# Variants of a minibinder against a bacterial MBG domain-containing protein

We began with an 86-residue minibinder lying along a strand edge of its target, a bacterial MBG domain-containing protein. Every structure and effect described here was predicted by a structural model, so each is plausible but unverified by experiment.

The target sequence: MSNTGALVVSFDERGLGNTNIDYTLRADATATYACINGGGNHPQAANKETVNGAVSASGSFEPKNGRVVASLSGGPISAGSFSCPNGQRLVLAAVSYTNVVLTDTTNGVSTSVANASRTFFAV

The starting binder: MTESDFEYSYEFRVKSVEDFYRKIDEAFERFKKFPGAGVVLEAEDGNEIRATMAFGGDEALFILDKEKLILTAYAKSEGDLDIILQ

Modelled complex:
Amino acid sequence: MSNTGALVVSFDERGLGNTNIDYTLRADATATYACINGGGNHPQAANKETVNGAVSASGSFEPKNGRVVASLSGGPISAGSFSCPNGQRLVLAAVSYTNVVLTDTTNGVSTSVANASRTFFAV
Amino acid sequence: MTESDFEYSYEFRVKSVEDFYRKIDEAFERFKKFPGAGVVLEAEDGNEIRATMAFGGDEALFILDKEKLILTAYAKSEGDLDIILQ
Repeated sequence: MSNTGALVVSFDERGLGNTNIDYTLRADATATYACINGGGNHPQAANKETVNGAVSASGSFEPKNGRVVASLSGGPISAGSFSCPNGQRLVLAAVSYTNVVLTDTTNGVSTSVANASRTFFAV
Repeated sequence: MTESDFEYSYEFRVKSVEDFYRKIDEAFERFKKFPGAGVVLEAEDGNEIRATMAFGGDEALFILDKEKLILTAYAKSEGDLDIILQ
């Protein structure tokens, strides 16, 4: 998990040939956005929204000695249409990622990754 | 691949994260002796390392809890689990 609430997955694949390997990262995501006022650092409970969506990322990597060591990153999902009144700031208060799957699409191999979550502000 | 896709499992205590990698590599070398090229795809997030080993149309999953030093191996057949347990 990055400090900005993005999902980051590091991986290491061995036993590969010499062609580039294509990977996808996919997850279900939940993000809570809130509005904070300029006088306080506590979001008001009524001025927040939780959004749900999917995260995807992809990359292609050249194996070195039959091995790829790399990472993929995706998200956070956007606030969508949720916005803040004048004088308030939109912040990401929390994220969660579930059903996290990293796939080597060239070889048809996938592995699940542990769920990830982070709270940046209590709301 | 999640652990729910597998019918057979066994828990090991490992001495370290390095011991986990050694056990995975030993298992991969055993499976490479069978027909069909194989790969090991390994991903780490937080307290877990997950490795999917694929070869010859078959699969195994390895999950390390880094704090408890517990490795759980998952296989789709008793024969594959027996190879892991060597």

The binder's second strand paired with the target, backbone to backbone: binder V40 with target R14, E42 with D12, and E44 with S10. On that same strand, L41 settled among target F11, E13, L102 and V109 through T111. The binder's third strand lay over the target stretch from V109 to A114, its N-terminal M1 reached target S112, and D25, on its first helix, formed a salt bridge with target R14. This was our first baseline, meaning the best design so far, on which the next mutant was built and against which it was judged.

1. When V40->F was introduced into the baseline, predicted binding was greatly weakened. Valine had paired its backbone with target R14, whereas the mutant could not be placed reliably on the target. Valine favors an extended strand, and a bulky ring may have disturbed the shape needed for pairing.

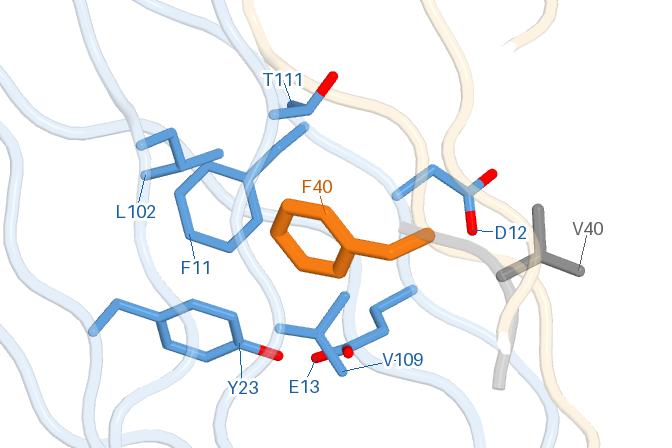
V40->F is laid onto the baseline pose near target F11, E13 and V109, with the old side chain gray, the new one orange and target residues blue. The close-ups each come from a single predicted structure, whose polar contacts are dashed; the text goes by what most predictions agree on, which may be fewer bonds.

2. In the model, M1->Y/V40->D appeared to leave the binder far worse at binding. The original residues had made backbone hydrogen bonds to target S112 and R14, respectively, and now no dependable arrangement emerged. Aspartate is charged and a poor strand former, which could matter, but the two changes were not separated.

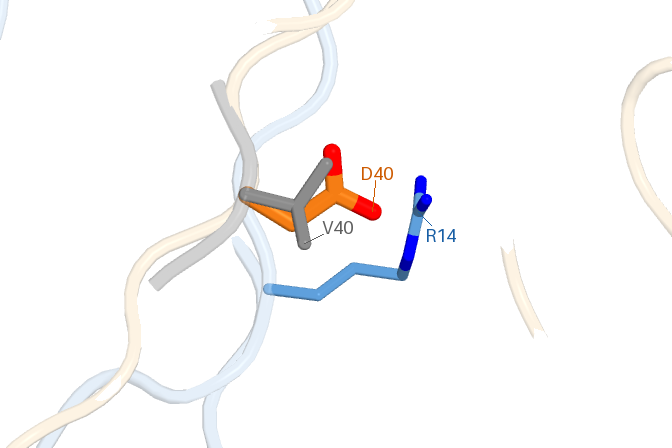
V40->D is superimposed on the baseline pose beside target R14.

3. Next came D25->R/F28->Y, both on the first helix, and binding dropped sharply, per the model. Binder D25 had paired with target R14, while F28 only grazed R14 and G15. The mutant's position was uncertain. Arginine facing arginine suggests repulsion, although the tyrosine may also have contributed.

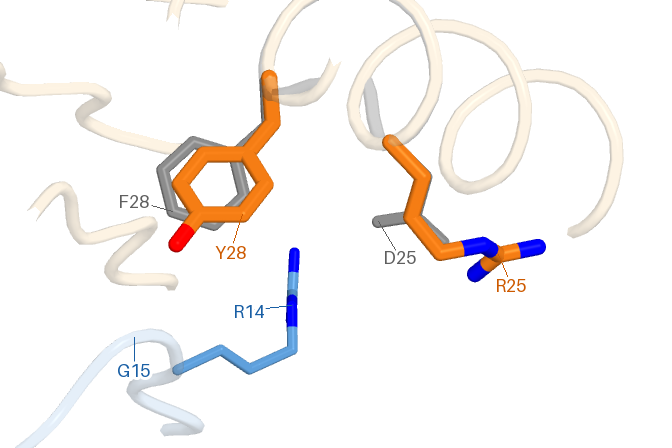
D25->R/F28->Y is overlaid on the baseline pose with target R14 and G15.

4. Predicted binding by the A54->L mutant resembled that of the baseline. This third-strand position rested against target V109 whether it held alanine or leucine. The extra carbons found no new partner, which probably explains the lack of gain, and alanine stayed.

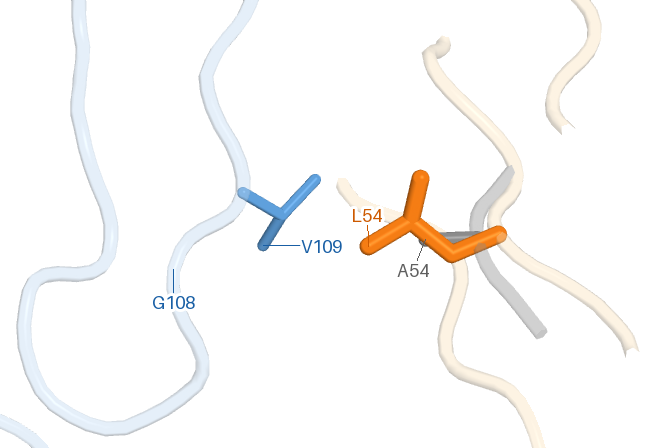
A54->L is shown beside target G108 and V109.

5. With V40->R in place, modelled binding was much weakened. Where valine had paired with target R14, the model no longer settled on a complex. Nearby positive charges might repel, but neutral phenylalanine had fared badly too. The likelier common thread is that this strand position suits a compact, beta-branched residue.

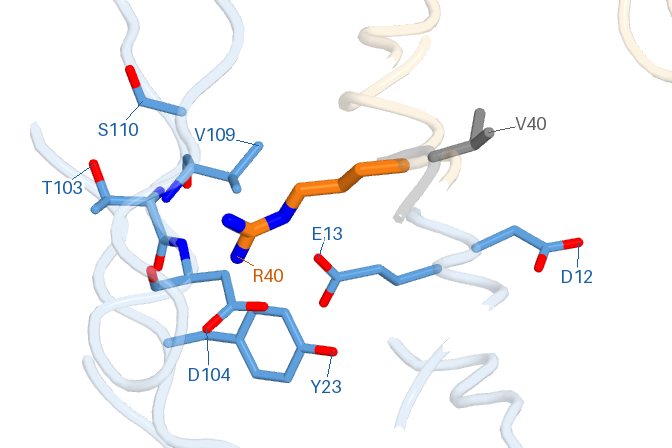
V40->R is laid onto the baseline pose near target D12, E13, D104 and V109.

6. M1->H appeared to leave the binder no better or worse at binding in the model. Methionine had hydrogen-bonded through its backbone to target S112, while histidine made no lasting contact. The contacts do not explain why that loss cost nothing. The starting design remained the baseline.

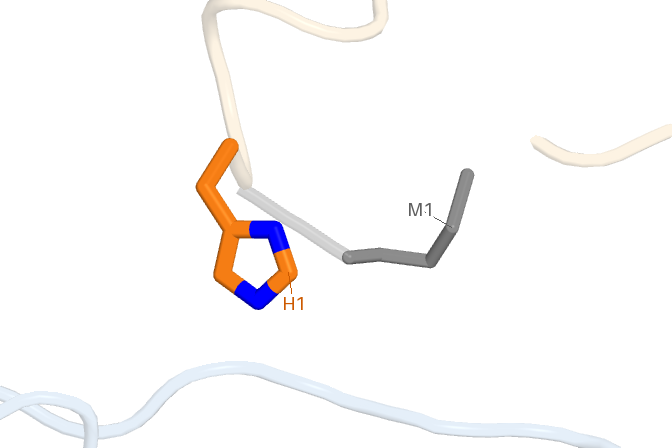
M1->H is shown with the old binder laid onto the new pose and no target residue near enough to draw.

7. With D25->Y, computed binding fell steeply. Tyrosine cannot replace aspartate's salt bridge to target R14, and the mutant had no well-defined seat on the target. Since this change came alone, it suggests that losing the acid could also have been enough to account for mutant 3.

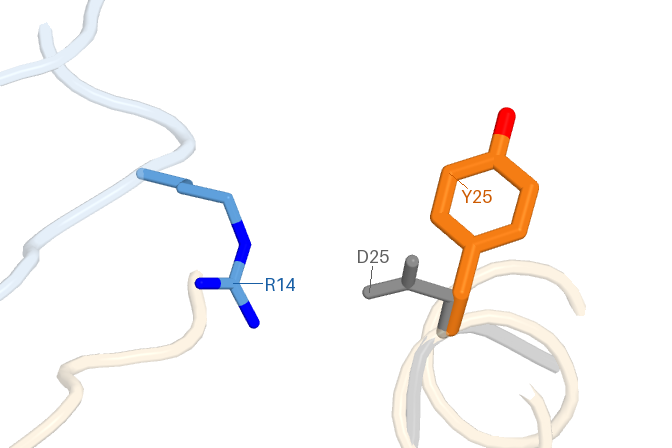
D25->Y is superimposed on the baseline pose next to target R14.

8. Predicted binding by the M1->V mutant surpassed that of the baseline, and the change was carried forward. Valine kept the backbone hydrogen bonds to target S112 and added one to target S110. Because these involved the binder's main chain, the shorter, branched side chain probably helped indirectly, by positioning the terminus.

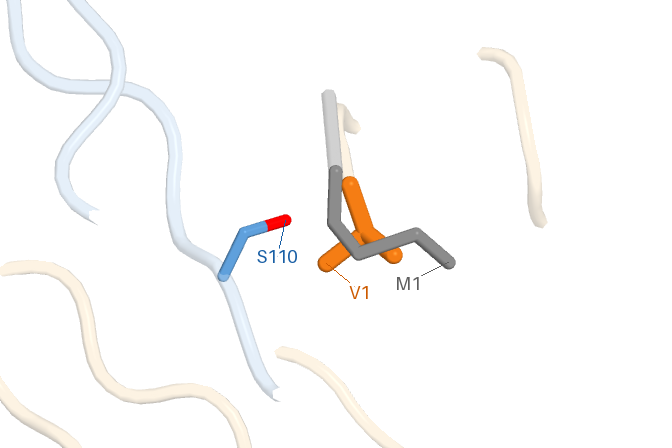
M1->V is shown with target S110.

9. When V1->M/V39->T was introduced into this new baseline, expected binding was greatly weakened. Restoring methionine gave up the hydrogen bond to target S110. On the second strand, valine had leaned on hydrophobic target V109, whereas the more polar threonine lay against target G15. The loss exceeded the gain in mutant 8, hinting that both changes contributed. Both valines stayed.

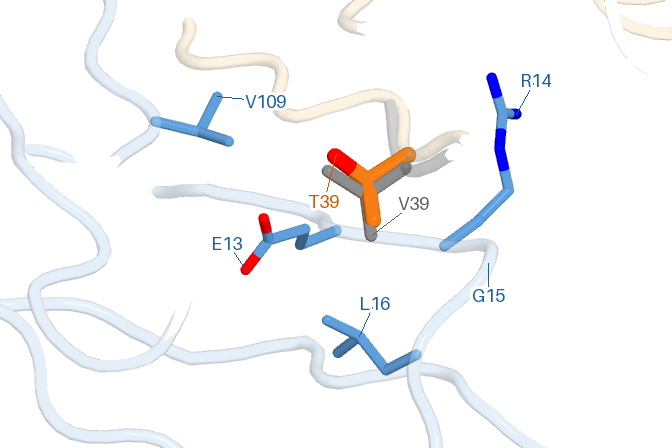
V39->T is shown among target E13, R14, G15, L16 and V109.

10. In the model, I24->Y seemed to make the binder worse at binding, and it was set aside. This helix isoleucine had only brushed target R14, and tyrosine held no consistent contact. Elsewhere, binder R50 gained a hydrogen bond to the backbone of target S112, but binder V40 and A54 lost their packing against target R14 and V109, respectively. The larger ring may have shifted how the helix and sheet fitted together.

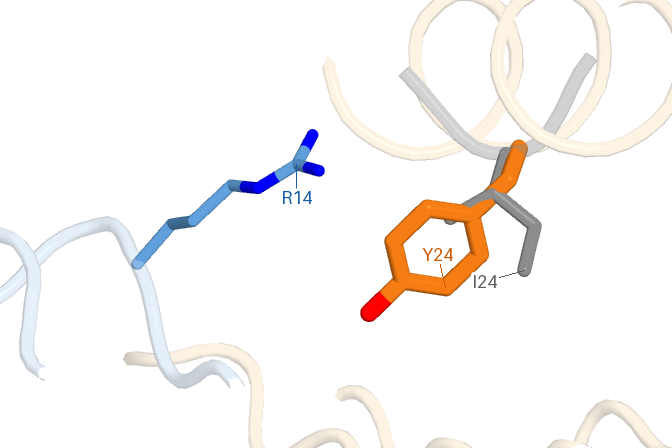
I24->Y is shown near target R14.

11. Then came D45->Q, and binding rose markedly, per the model. On the second strand, aspartate had simply rested against target V113. Glutamine kept that contact, extended it to target A114 and A116, and hydrogen-bonded to the backbone of target V8. Its longer, neutral side chain can donate a hydrogen bond, which plausibly suited this largely nonpolar patch better than a short acid. Binder V1 also gained backbone pairing with target S110, and binder T52 packed against target T111. This mutant became the baseline.

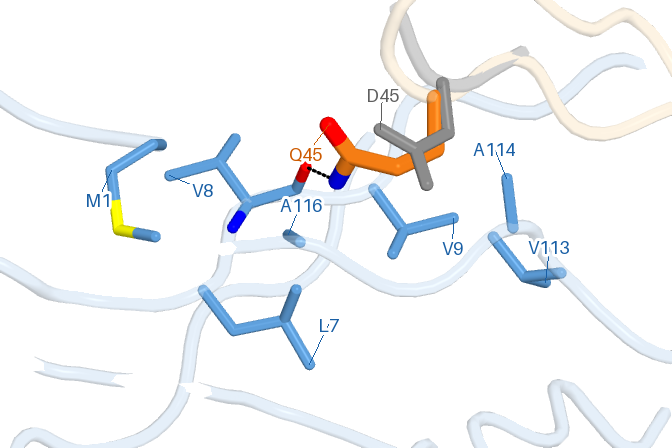
D45->Q is shown with target V8, V113, A114 and A116 among its neighbors.

12. Modelled binding by the A54->I mutant trailed that of the baseline, so alanine was retained. Isoleucine still touched target V109, and binder V39 picked up target G15. However, the recently gained contacts of binder V1, Q45 and T52 with target S110, A116 and T111, respectively, disappeared. Leucine had been tolerated on an earlier baseline, so branching close to the backbone may have mattered more than bulk.

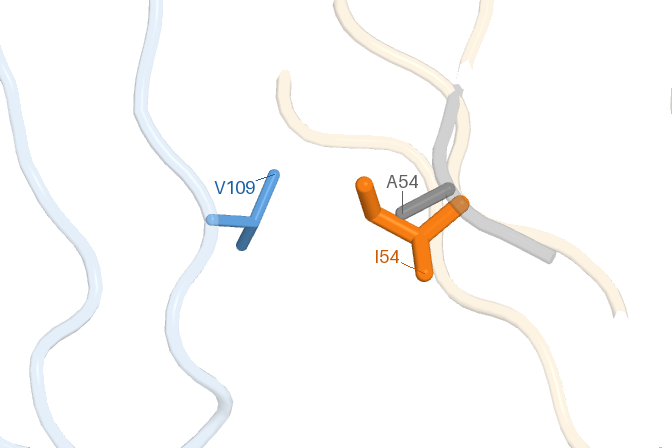
A54->I is shown against target V109.

13. When G38->V/E42->I was introduced into the second strand, predicted binding improved, and both changes were kept. Position 38 only skimmed target R14 and G15, before and after. Binder E42 had formed a salt bridge with target R14 but also sat near the like charge of target D12. Isoleucine removed both charge interactions while preserving the packing and backbone pairing with D12. Binder F28 now rested on target R14, while binder V39 lost target V109 and binder Q45 lost target A116. Relief of repulsion and a stiffer strand are both reasonable explanations, but neither change was tested alone.

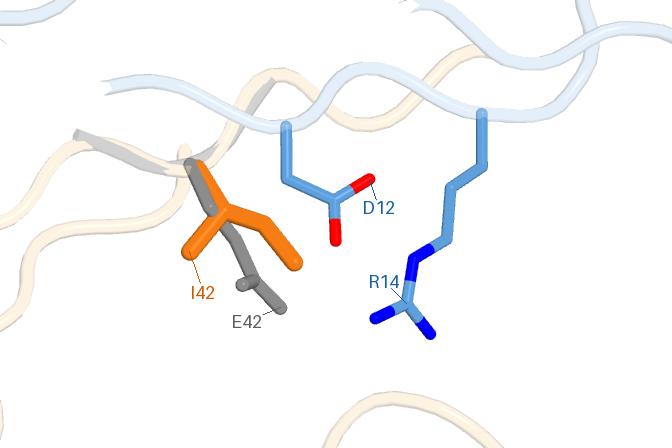
E42->I is shown with target D12 and R14.

14. Y21->Q appeared to leave modelled binding neither better nor worse, and it was not adopted. The helix tyrosine had been at the fringe of target R14, and glutamine made no persistent contact, while binder V39 regained target V109. Position 21 apparently contributed little to the interface.

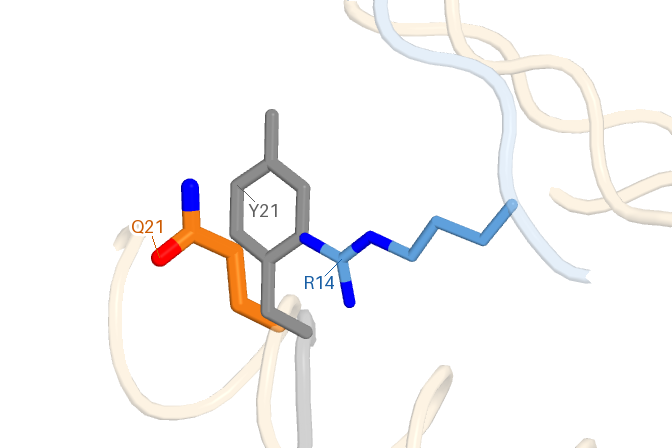
Y21->Q is shown near target R14.

15. With F28->N, computed binding held steady. The helix phenylalanine had covered target R14 and G15, and the small, polar asparagine engaged neither. Binder V40 also stopped packing against target R14, while binder V39 recovered target V109. The ring's contacts seemed dispensable or were compensated for, and the baseline kept F28.

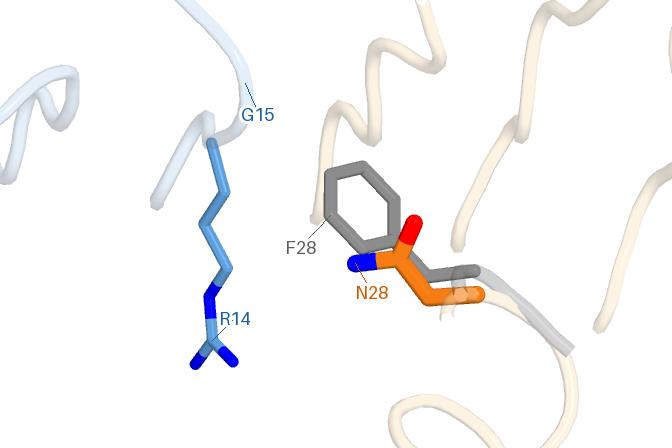
F28->N is shown beside target R14 and G15.

16. Predicted binding by the T52->S mutant was similar to that of the baseline, so threonine stayed. On the third strand, threonine had packed against target V109 and S110 and hydrogen-bonded to target T111 and the S110 backbone. Serine retained only the bond to that backbone. This suggests that the hydroxyl they share was sufficient here.

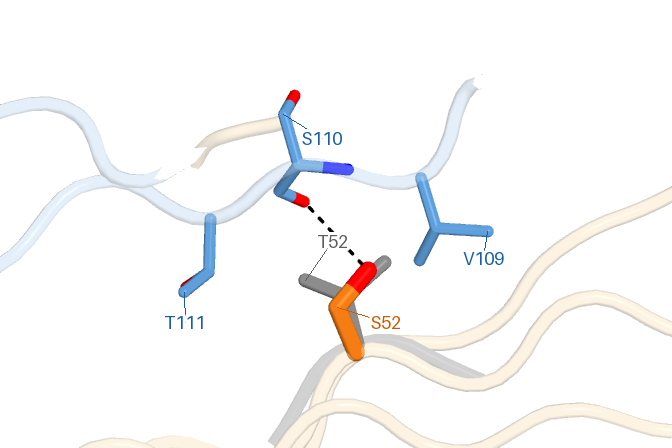
T52->S is shown with target V109, S110 and T111.

The best design overall was mutant 13, which carried M1->V/G38->V/E42->I/D45->Q relative to the start. It was predicted to bind far better than the starting design, and its interface was modelled with confidence.

Its sequence: VTESDFEYSYEFRVKSVEDFYRKIDEAFERFKKFPGAVVVLIAEQGNEIRATMAFGGDEALFILDKEKLILTAYAKSEGDLDIILQ

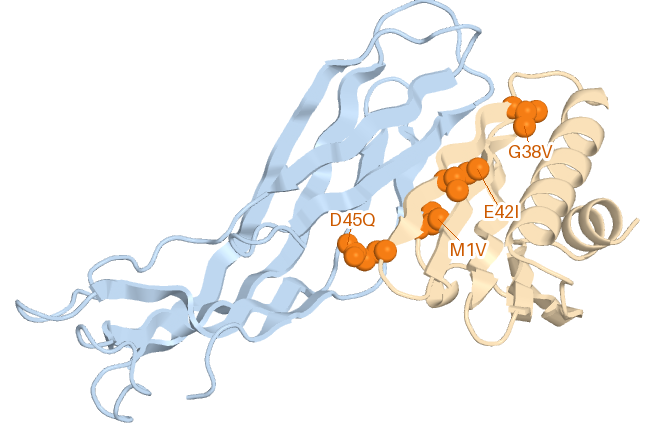
The whole final complex is shown with the target pale blue, the binder pale orange and the side chains that differ from the start as orange spheres.

So what does this target want from a binder? The predictions favored a strand whose positions 40, 42 and 44 pair with the backbone of target R14, D12 and S10. They preferred compact valine at 40, and an acid at 25 to meet target R14. The largest gain came from glutamine at 45, long and neutral enough to reach the target V8 backbone while lying against V113 and A114. Valine at 1 helped, as did valine at 38 and isoleucine at 42 taken together. Binder L41 occupied the patch around target F11, L102 and V109, though it was never varied, and either threonine or serine served at 52.

The predictions argued against bulky or charged residues at binder position 40, losing the acid at 25, tyrosine at 24, isoleucine at 54 and, less certainly, threonine at 39. Positions 21 and 28 each tolerated a smaller polar residue, so the model allowed more freedom there than at positions 25 and 40.